# Single replacements in a minibinder against a zinc/iron-chelating domain-containing protein

The target is a zinc/iron-chelating domain-containing protein from Desulfomicrobiaceae.

Target sequence: MNDPDVCRRCALESPTCCRHAAGEERFCFPLPEAEYQALRAVGVPESAFAEEPNAAAFNTHLARLFPGAPVEAAFPAHGTHRRLATQDGTCTLLTPQGCTLPRAVRPLFCRIYPLWSIHGRLTAFENPTCVAVREAPTPMALCRLLGTDAQRVRAHVHTLRAMLFAEE

Starting minibinder sequence: MSLVEKAKVFSGLDPDGSSAANRVYEFLKKHEDDLSDEEKERIDALLDIIYDEGASDEEYLRAREELIEYVERLIRER

Folding the sequences together gives this model.
């Protein structure tokens, strides 16, 4: 129910998983349509979302996150994707007390950051300014700090892949 | 999983490509065929520790540091 203590401390720090440098919005993780609809259903206003062009850098990094996924088909170069809205690089849903979203409806990427999984192997984003990364310098230590485990992370990444690329 | 694919996972998700882990990946992608069996075996063993969910934090960090140092030396020798 409660967020890990590190998440509350991240709300006071910059940068965080909910914060990017201004002008780096092309690296924000794309919000799957299913998660957008779930957030709208619980009353999150349209102003909490933004459309972002499918820049080459976005497509390149998404392909690294999801090896073998049909990124060009799902995110054509002349198109856009949805993301959470930011102001000066900070997610508009972030407060000094942390994210305003109930954990049950929070996007999966936000729930597992900075953890990731590629080919079933647990890994983590290299972000030396992230409070969680500074306090837990290994992927397994991050799991303990964030109250999760490798199997749950793998399952969430698999679900994200299915939602973004409409794979069976 | 091939040595190059293991290194790709190790490189993390560094979008600008400047990290030491990404240098390991890029080196192996370019030079894997130039490595001796002994060199490949050492890199593979270090990567296996890095992916071992049973490894202690100390074992993980030591293997990571050793792998980065070893590959940086191989890069300088090329």
């Amino acid at each position: 129910m409660n967020d890990p203590d590190v998440c509350r401390r991240c709300a006071l720090e910059s940068p965080t998983c909910c914060r990017h440098a201004a002008g780096e919005e092309r690296f924000c993780f794309p919000l799957p349509e299913a998660e957008y609809q779930a957030l709208r259903a619980v009353g999150v206003p349209e102003s909490a979302f933004a459309e972002e062009p499918n820049a080459a850098a976005f497509n390149t990094h998404l392909a690294r996150l999801f090896p073998g996924a049909p990124v060009e088909a799902a995110f054509p170069a002349h198109g856009t994707h949805r993301r959470l809205a930011t102001q000066d690089g900070t997610c508009t849903l972030l407060t000094p007390q942390g994210c305003t979203l109930p954990r049950a409806v929070r996007p999966l990427f936000c729930r597992i950051y900075p953890l990731w999984s590629i080919h079933g192997r647990l890994t983590a984003f290299e972000n030396p300014t992230c409070v969680a990364v500074r306090e837990a310098p290994t992927p397994m230590a991050l799991c303990r700090l964030l109250g999760t485990d490798a199997q749950r992370v793998r399952a969430h990444v698999h679900t994200l892949r299915a939602m973004l690329f409409a794979e069976e | 999983m091939s040595l190059v694919e293991k290194a790709k996972v190790f490189s993390g998700l560094d979008p600008d490509g400047s990290s030491a882990a990404n240098r390991v990946y890029e080196f192996l992608k370019k030079h894997e065929d130039d490595l001796s069996d002994e060199e490949k075996e050492r890199i593979d063993a270090l990567l296996d520790i890095i992916y071992d969910e049973g490894a202690s934090d100390e074992e993980y960090l030591r293997a990571r540091e050793e792998l980065i140092e070893y590959v940086e030396r191989l890069i300088r020798e090329r």

All structures and outcomes here are computed predictions rather than measurements, and real binding may differ.

## 1. Methionine in place of Leu13

Binder Leu13 lies in a loop and rests against the hydrophobic target residues Leu65, Trp116 and Phe125. Methionine in its place leaves the design about level by the score, so the starting sequence remains the incumbent, the best design so far. Met13 keeps these contacts and also reaches target Ile118. One flexible, nonpolar side chain apparently serves as well as the other.

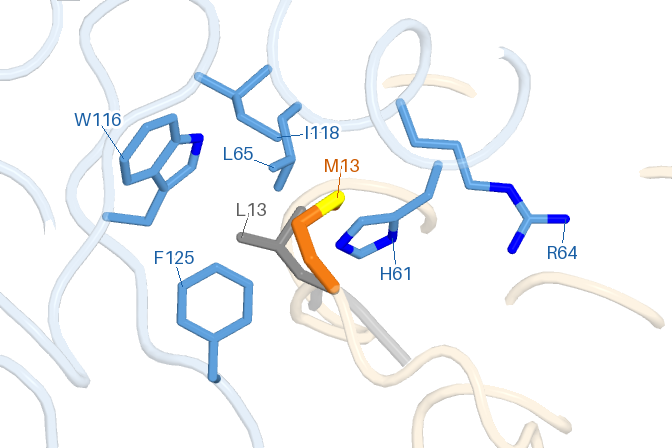
Methionine (orange) in place of binder Leu13 (gray), with target residues in blue, including Leu65, Trp116, Ile118 and Phe125. The close-ups each come from a single predicted structure, whose polar contacts are dashed; the discussion ignores those that don't recur across predictions.

## 2. Tyrosine in place of Leu13

This step offers an aromatic ring to target Leu65, Trp116 and Phe125, the neighbours of binder Leu13. The modelled interface neither improves nor deteriorates, and the incumbent stays. Tyr13 retains Leu65 and Phe125 but exchanges Trp116 for target His61, a trade that seems to cancel out.

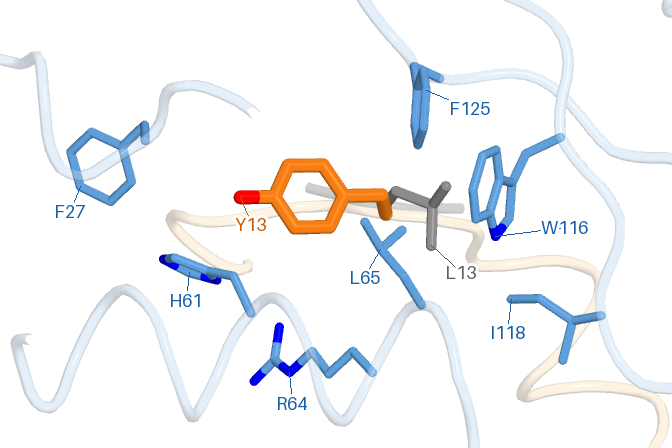
Tyrosine in place of binder Leu13, with target His61, Leu65, Trp116 and Phe125.

## 3. Arginine in place of Asp57

Asp57, in the binder's fourth helix, lies against target Thr138, hydrogen-bonds to it and forms a salt bridge with target Arg144. With arginine here the design is far inferior by the score, and aspartate is retained. The binder can no longer be placed reliably on the target. Reversing the charge probably turns the attraction to Arg144 into repulsion.

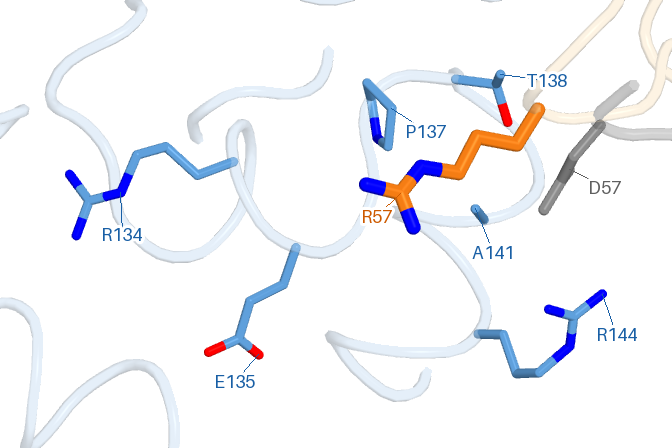
Arginine in place of binder Asp57, with target Thr138, Ala141 and Arg144.

## 4. Lysine in place of Leu13

Lysine brings a positive charge to the binder loop where Leu13 meets target Leu65, Trp116 and Phe125. The score is essentially unchanged, and leucine stays. Lys13 lies instead along target Ala124, Phe125 and Glu126. Its aliphatic stem may preserve some nonpolar contact while the acidic neighbour accommodates its charge, although no salt bridge is seen.

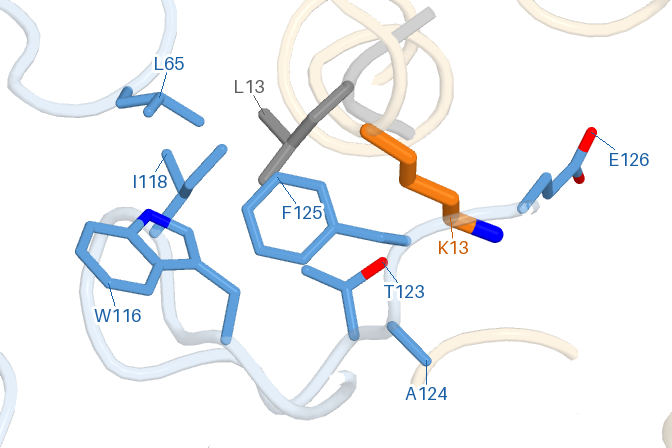
Lysine in place of binder Leu13, with target Trp116, Ala124, Phe125 and Glu126.

## 5. Phenylalanine in place of Leu13

Here a purely hydrophobic ring replaces binder Leu13 beside target Leu65, Trp116 and Phe125. The result is on a par with the incumbent, which is kept. Like tyrosine, Phe13 touches target His61, Leu65 and Phe125 and gives up Trp116; binder Met1 also loses its contact with target Arg121. Extra hydrophobic bulk appears to bring no net benefit here.

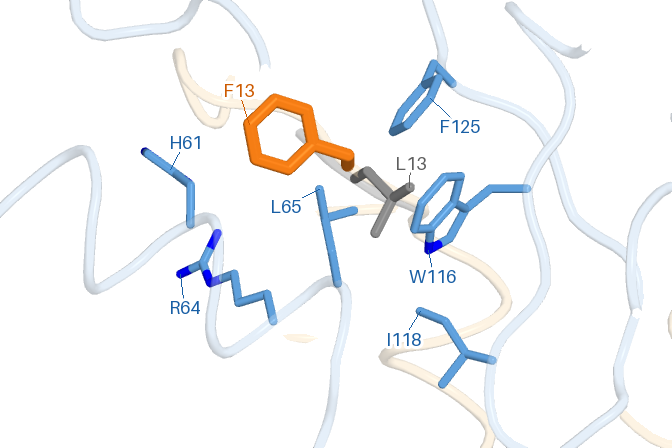
Phenylalanine in place of binder Leu13, with target His61, Leu65, Trp116 and Phe125.

## 6. Leucine in place of Tyr60

Tyr60, in the binder's fourth helix, covers target Thr138 and Pro139. When leucine takes its place the modelled interface deteriorates, and the replacement is dropped. The predicted complex is too uncertain for new contacts to be read. A broad ring plausibly fits this junction of target loop and helix better than a shorter, branched side chain.

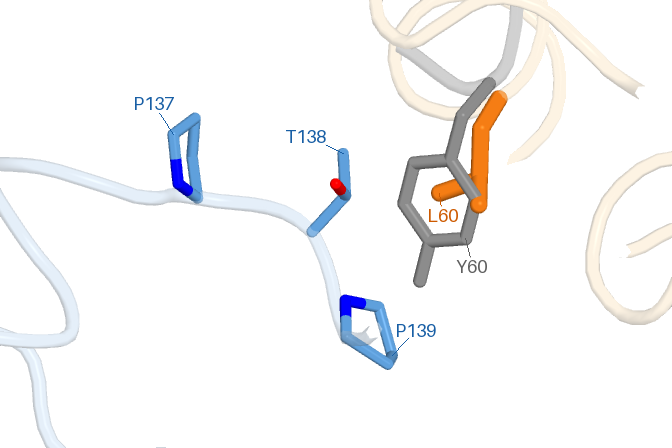
Leucine in place of binder Tyr60, with target Pro137, Thr138 and Pro139.

## 7. Glutamate in place of Asp57

Glutamate keeps the charge of binder Asp57, the partner of target Thr138 and Arg144, and adds a methylene group. This design is inferior by the score, so the incumbent stands. No dependable binding arrangement emerges. The loss is smaller than with arginine, suggesting that negative charge helps but that the hydrogen bond and salt bridge also depend on aspartate's shorter reach.

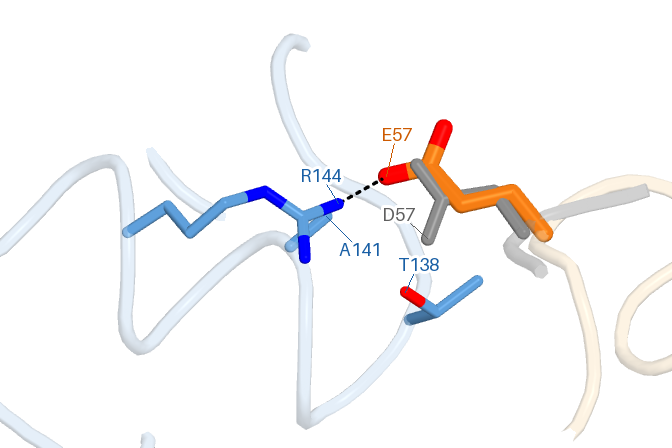
Glutamate in place of binder Asp57, with target Thr138, Ala141 and Arg144.

## 8. Leucine in place of Lys8

Lys8, in the binder's first helix, has no consistent contact with the target. With leucine there the modelled interface improves, and this design becomes the incumbent. Leu8 settles against target Arg64 and Pro67. The proline ring and the arginine's aliphatic stem likely offer a nonpolar surface that leucine can use better than a mobile, charged lysine.

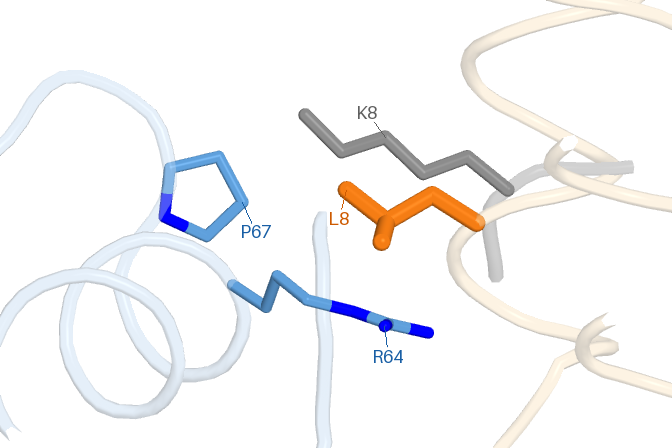
Leucine in place of binder Lys8, with target Arg64 and Pro67.

## 9. Proline in place of Leu13

In the binder now carrying Leu8, proline replaces the loop leucine that contacts target Leu65, Trp116 and Phe125. The design is superior by the score, and Pro13 is carried forward. It nestles against target Trp116, Ala124 and Phe125, and its backbone hydrogen-bonds to target His61. Binder Gly12 gains a backbone hydrogen bond to target Arg64, while binder Asp14 gains contact with Phe125 and a hydrogen bond to the backbone of target Glu126. A compact residue may let the whole loop sit closer than the longer side chains allow.

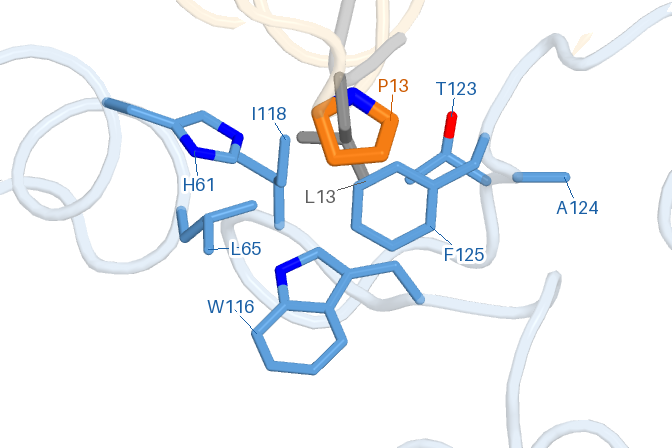
Proline in place of binder Leu13, with target His61, Trp116, Ala124 and Phe125.

## 10. Aspartate in place of Glu5

Glu5, in the binder's first helix, leans on target His119. Shortening it to aspartate makes no appreciable difference to the score, and Glu5 is kept. Asp5 still touches His119. Binder Pro13 and Tyr25 gain contacts with target Leu65 and Arg64, respectively, while binder Asp14 loses its hold on target Glu126. Either acid seems adequate beside the histidine.

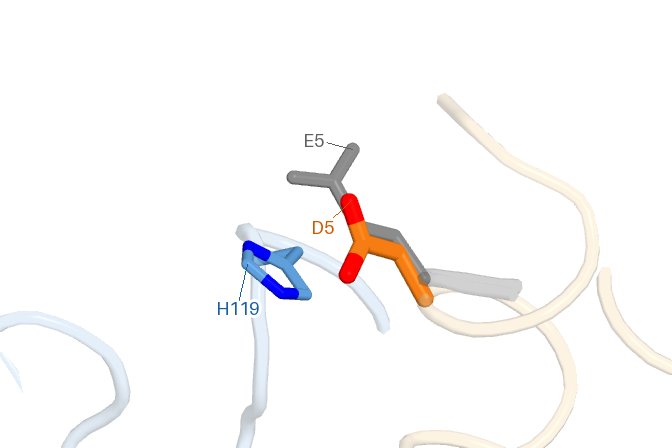
Aspartate in place of binder Glu5, with target His119.

## 11. Leucine in place of Asp57

Leucine is branched much like binder Asp57 but lacks the carboxylate that engages target Thr138 and Arg144. The modelled interface deteriorates sharply, leaving the incumbent in place. The prediction does not settle on a trustworthy complex. Since leucine's side chain can form neither the hydrogen bond nor the salt bridge, these polar interactions probably anchor this helix.

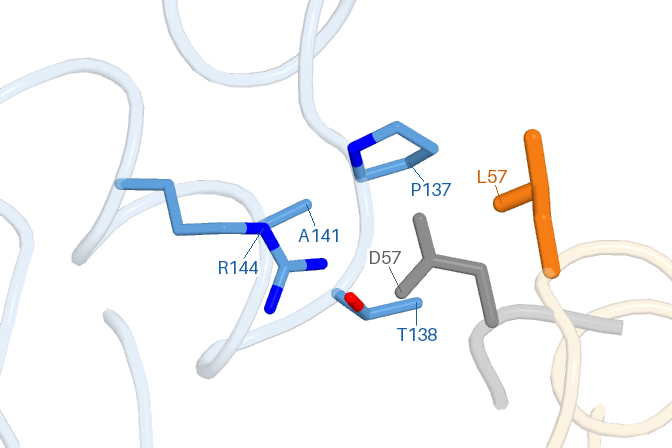
Leucine in place of binder Asp57, with target Pro137, Thr138, Ala141 and Arg144.

## 12. Histidine in place of Leu61

Leu61, a turn further along the binder's fourth helix, contacts target Pro137 and Thr138. By the score, histidine is roughly equivalent, and it is not adopted. His61 touches the same residues, and elsewhere binder Asp14 no longer sits close to the like charge of target Glu126. This site seems to accept a polar ring as readily as an aliphatic group.

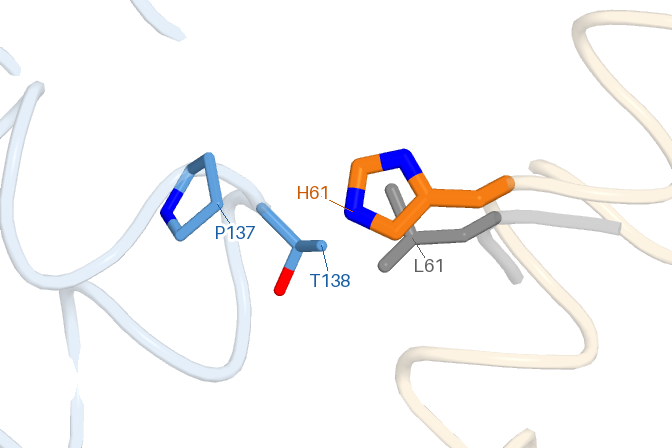
Histidine in place of binder Leu61, with target Pro137 and Thr138.

## 13. Serine in place of Gly12

Binder Gly12 precedes the loop proline and hydrogen-bonds through its backbone to target Arg64. The serine variant is inferior by the score and is set aside. Ser12 nevertheless keeps that bond, hydrogen-bonds to the backbone of target Ala124 and Glu126, and rests on Glu126, while binder Pro13 gains target Leu65. These contacts do not explain the loss. The loop may need a backbone conformation that glycine adopts more easily.

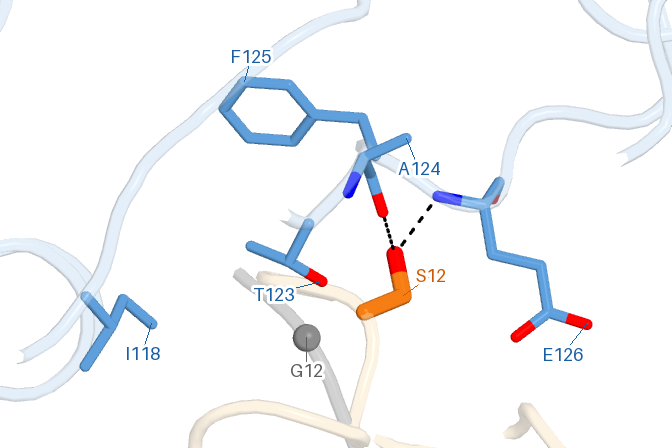
Serine in place of binder Gly12, with target Ala124, Phe125 and Glu126.

## 14. Serine in place of Pro13

Binder Pro13 touches target Trp116, Ala124 and Phe125 and makes a backbone hydrogen bond to target His61. Serine performs about equally, so the incumbent keeps proline. Ser13 contacts target Arg64 and Leu65 and hydrogen-bonds to the Arg64 backbone. The interactions that binder Gly12 and Asp14 gained in step 9 disappear, but binder Ser19 bonds to target Glu126 and binder Tyr25 meets Arg64. Small size, more than proline's rigidity, may be what this position rewards.

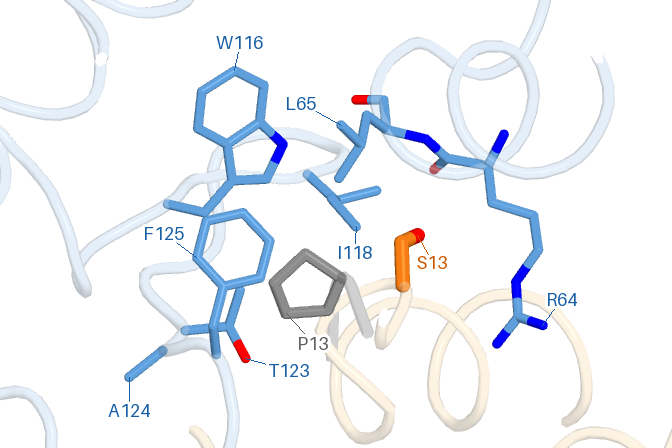
Serine in place of binder Pro13, with target Arg64, Leu65, Trp116 and Phe125.

## 15. Leucine in place of Glu5

This replacement removes the charge from binder Glu5, which lies against target His119. The modelled interface deteriorates, and glutamate stays. Leu5 still touches His119, but binder Val9 loses its own contact with that histidine, while binder Pro13 gains target Leu65. Given that aspartate is tolerated, a polar or acidic group probably suits this spot and may help seat the first helix.

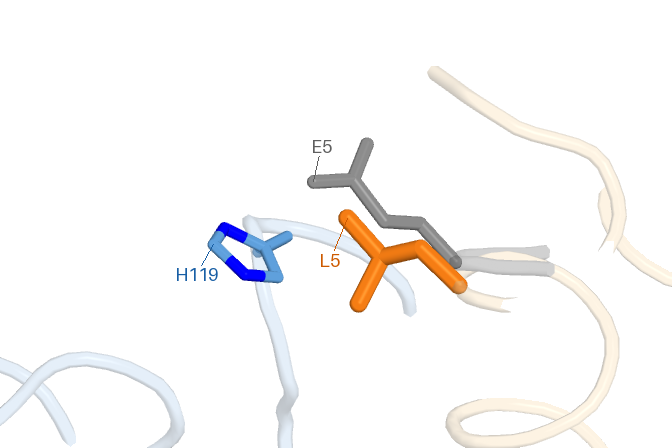
Leucine in place of binder Glu5, with target His119.

## 16. Asparagine in place of Asp14

In the binder loop, Asp14 makes a backbone hydrogen bond to target Arg64, touches target Phe125 and Glu126, and bonds to the Glu126 backbone, which brings like charges close together. Neutral asparagine leaves the score about where it was, and the incumbent is unchanged. Asn14 preserves the contacts without the charge conflict, implying that the repulsion costs little.

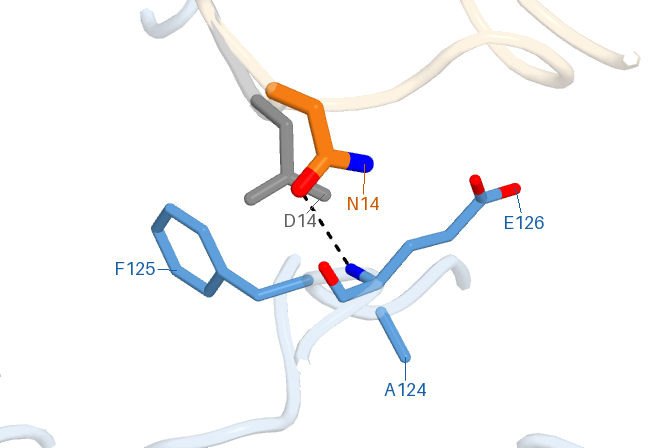
Asparagine in place of binder Asp14, with target Ala124, Phe125 and Glu126.

## 17. Leucine in place of Tyr51

In the incumbent, Tyr51 of the binder's third helix only grazes target Arg121. The leucine variant is superior by the score and becomes the incumbent. Leu51 is just as marginal a contact, but binder Met1 now meets Arg121, Tyr25 meets target Arg64, and Glu53 hydrogen-bonds to the backbone of target Leu122. Binder Asp14 also escapes the nearby charge of target Glu126. The benefit is probably indirect, with the smaller side chain letting other parts of the binder settle.

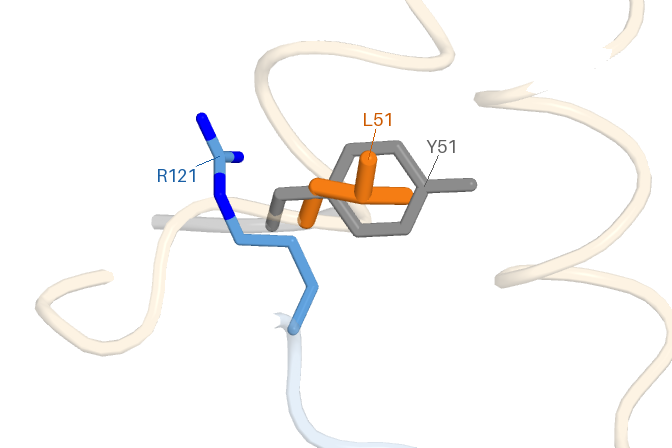
Leucine in place of binder Tyr51, with target Arg121.

## Final design and what the predictions favor

The best design carries leucine in place of Lys8, proline in place of Leu13 and leucine in place of Tyr51. It is far superior to the start by the score, and its interface is predicted with confidence.

Final sequence: MSLVEKALVFSGPDPDGSSAANRVYEFLKKHEDDLSDEEKERIDALLDIILDEGASDEEYLRAREELIEYVERLIRER

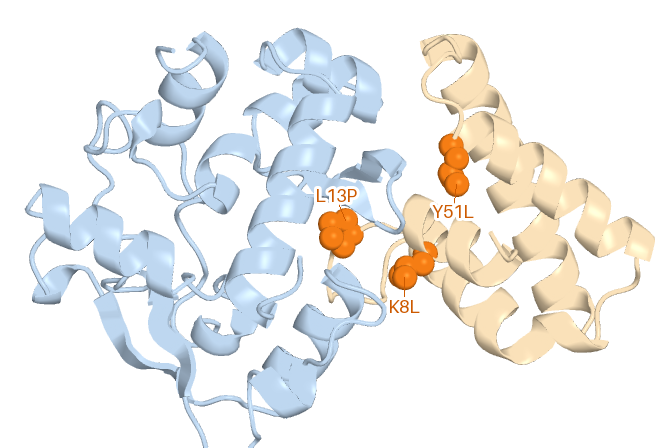
The final complex, with the target pale blue, the binder pale orange and the side chains that differ from the start as orange spheres.

The predictions favor a binder that holds two regions of this target. At target Thr138, Pro139 and Arg144, they call for aspartate at binder position 57 and prefer tyrosine to leucine at 60, while 61 accepts leucine or histidine. Binder Glu53 adds a salt bridge to target Arg154, though no replacement tests its importance.

Around target Arg64, Trp116 and Phe125, the binder's first helix and following loop carry the interface. Here the favored binder residues are a nonpolar leucine at 8, glycine at 12, a compact proline or serine at 13, and aspartate or asparagine at 14, with an acid at 5 facing target His119. At the periphery, leucine is preferred to tyrosine at 51.

The changes to avoid in the binder are lengthening Asp57, making it nonpolar or reversing its charge, putting leucine at 5 or 60, and putting serine at 12. Added bulk at 13 earns nothing, and extra contacts alone do not ensure stronger predicted binding.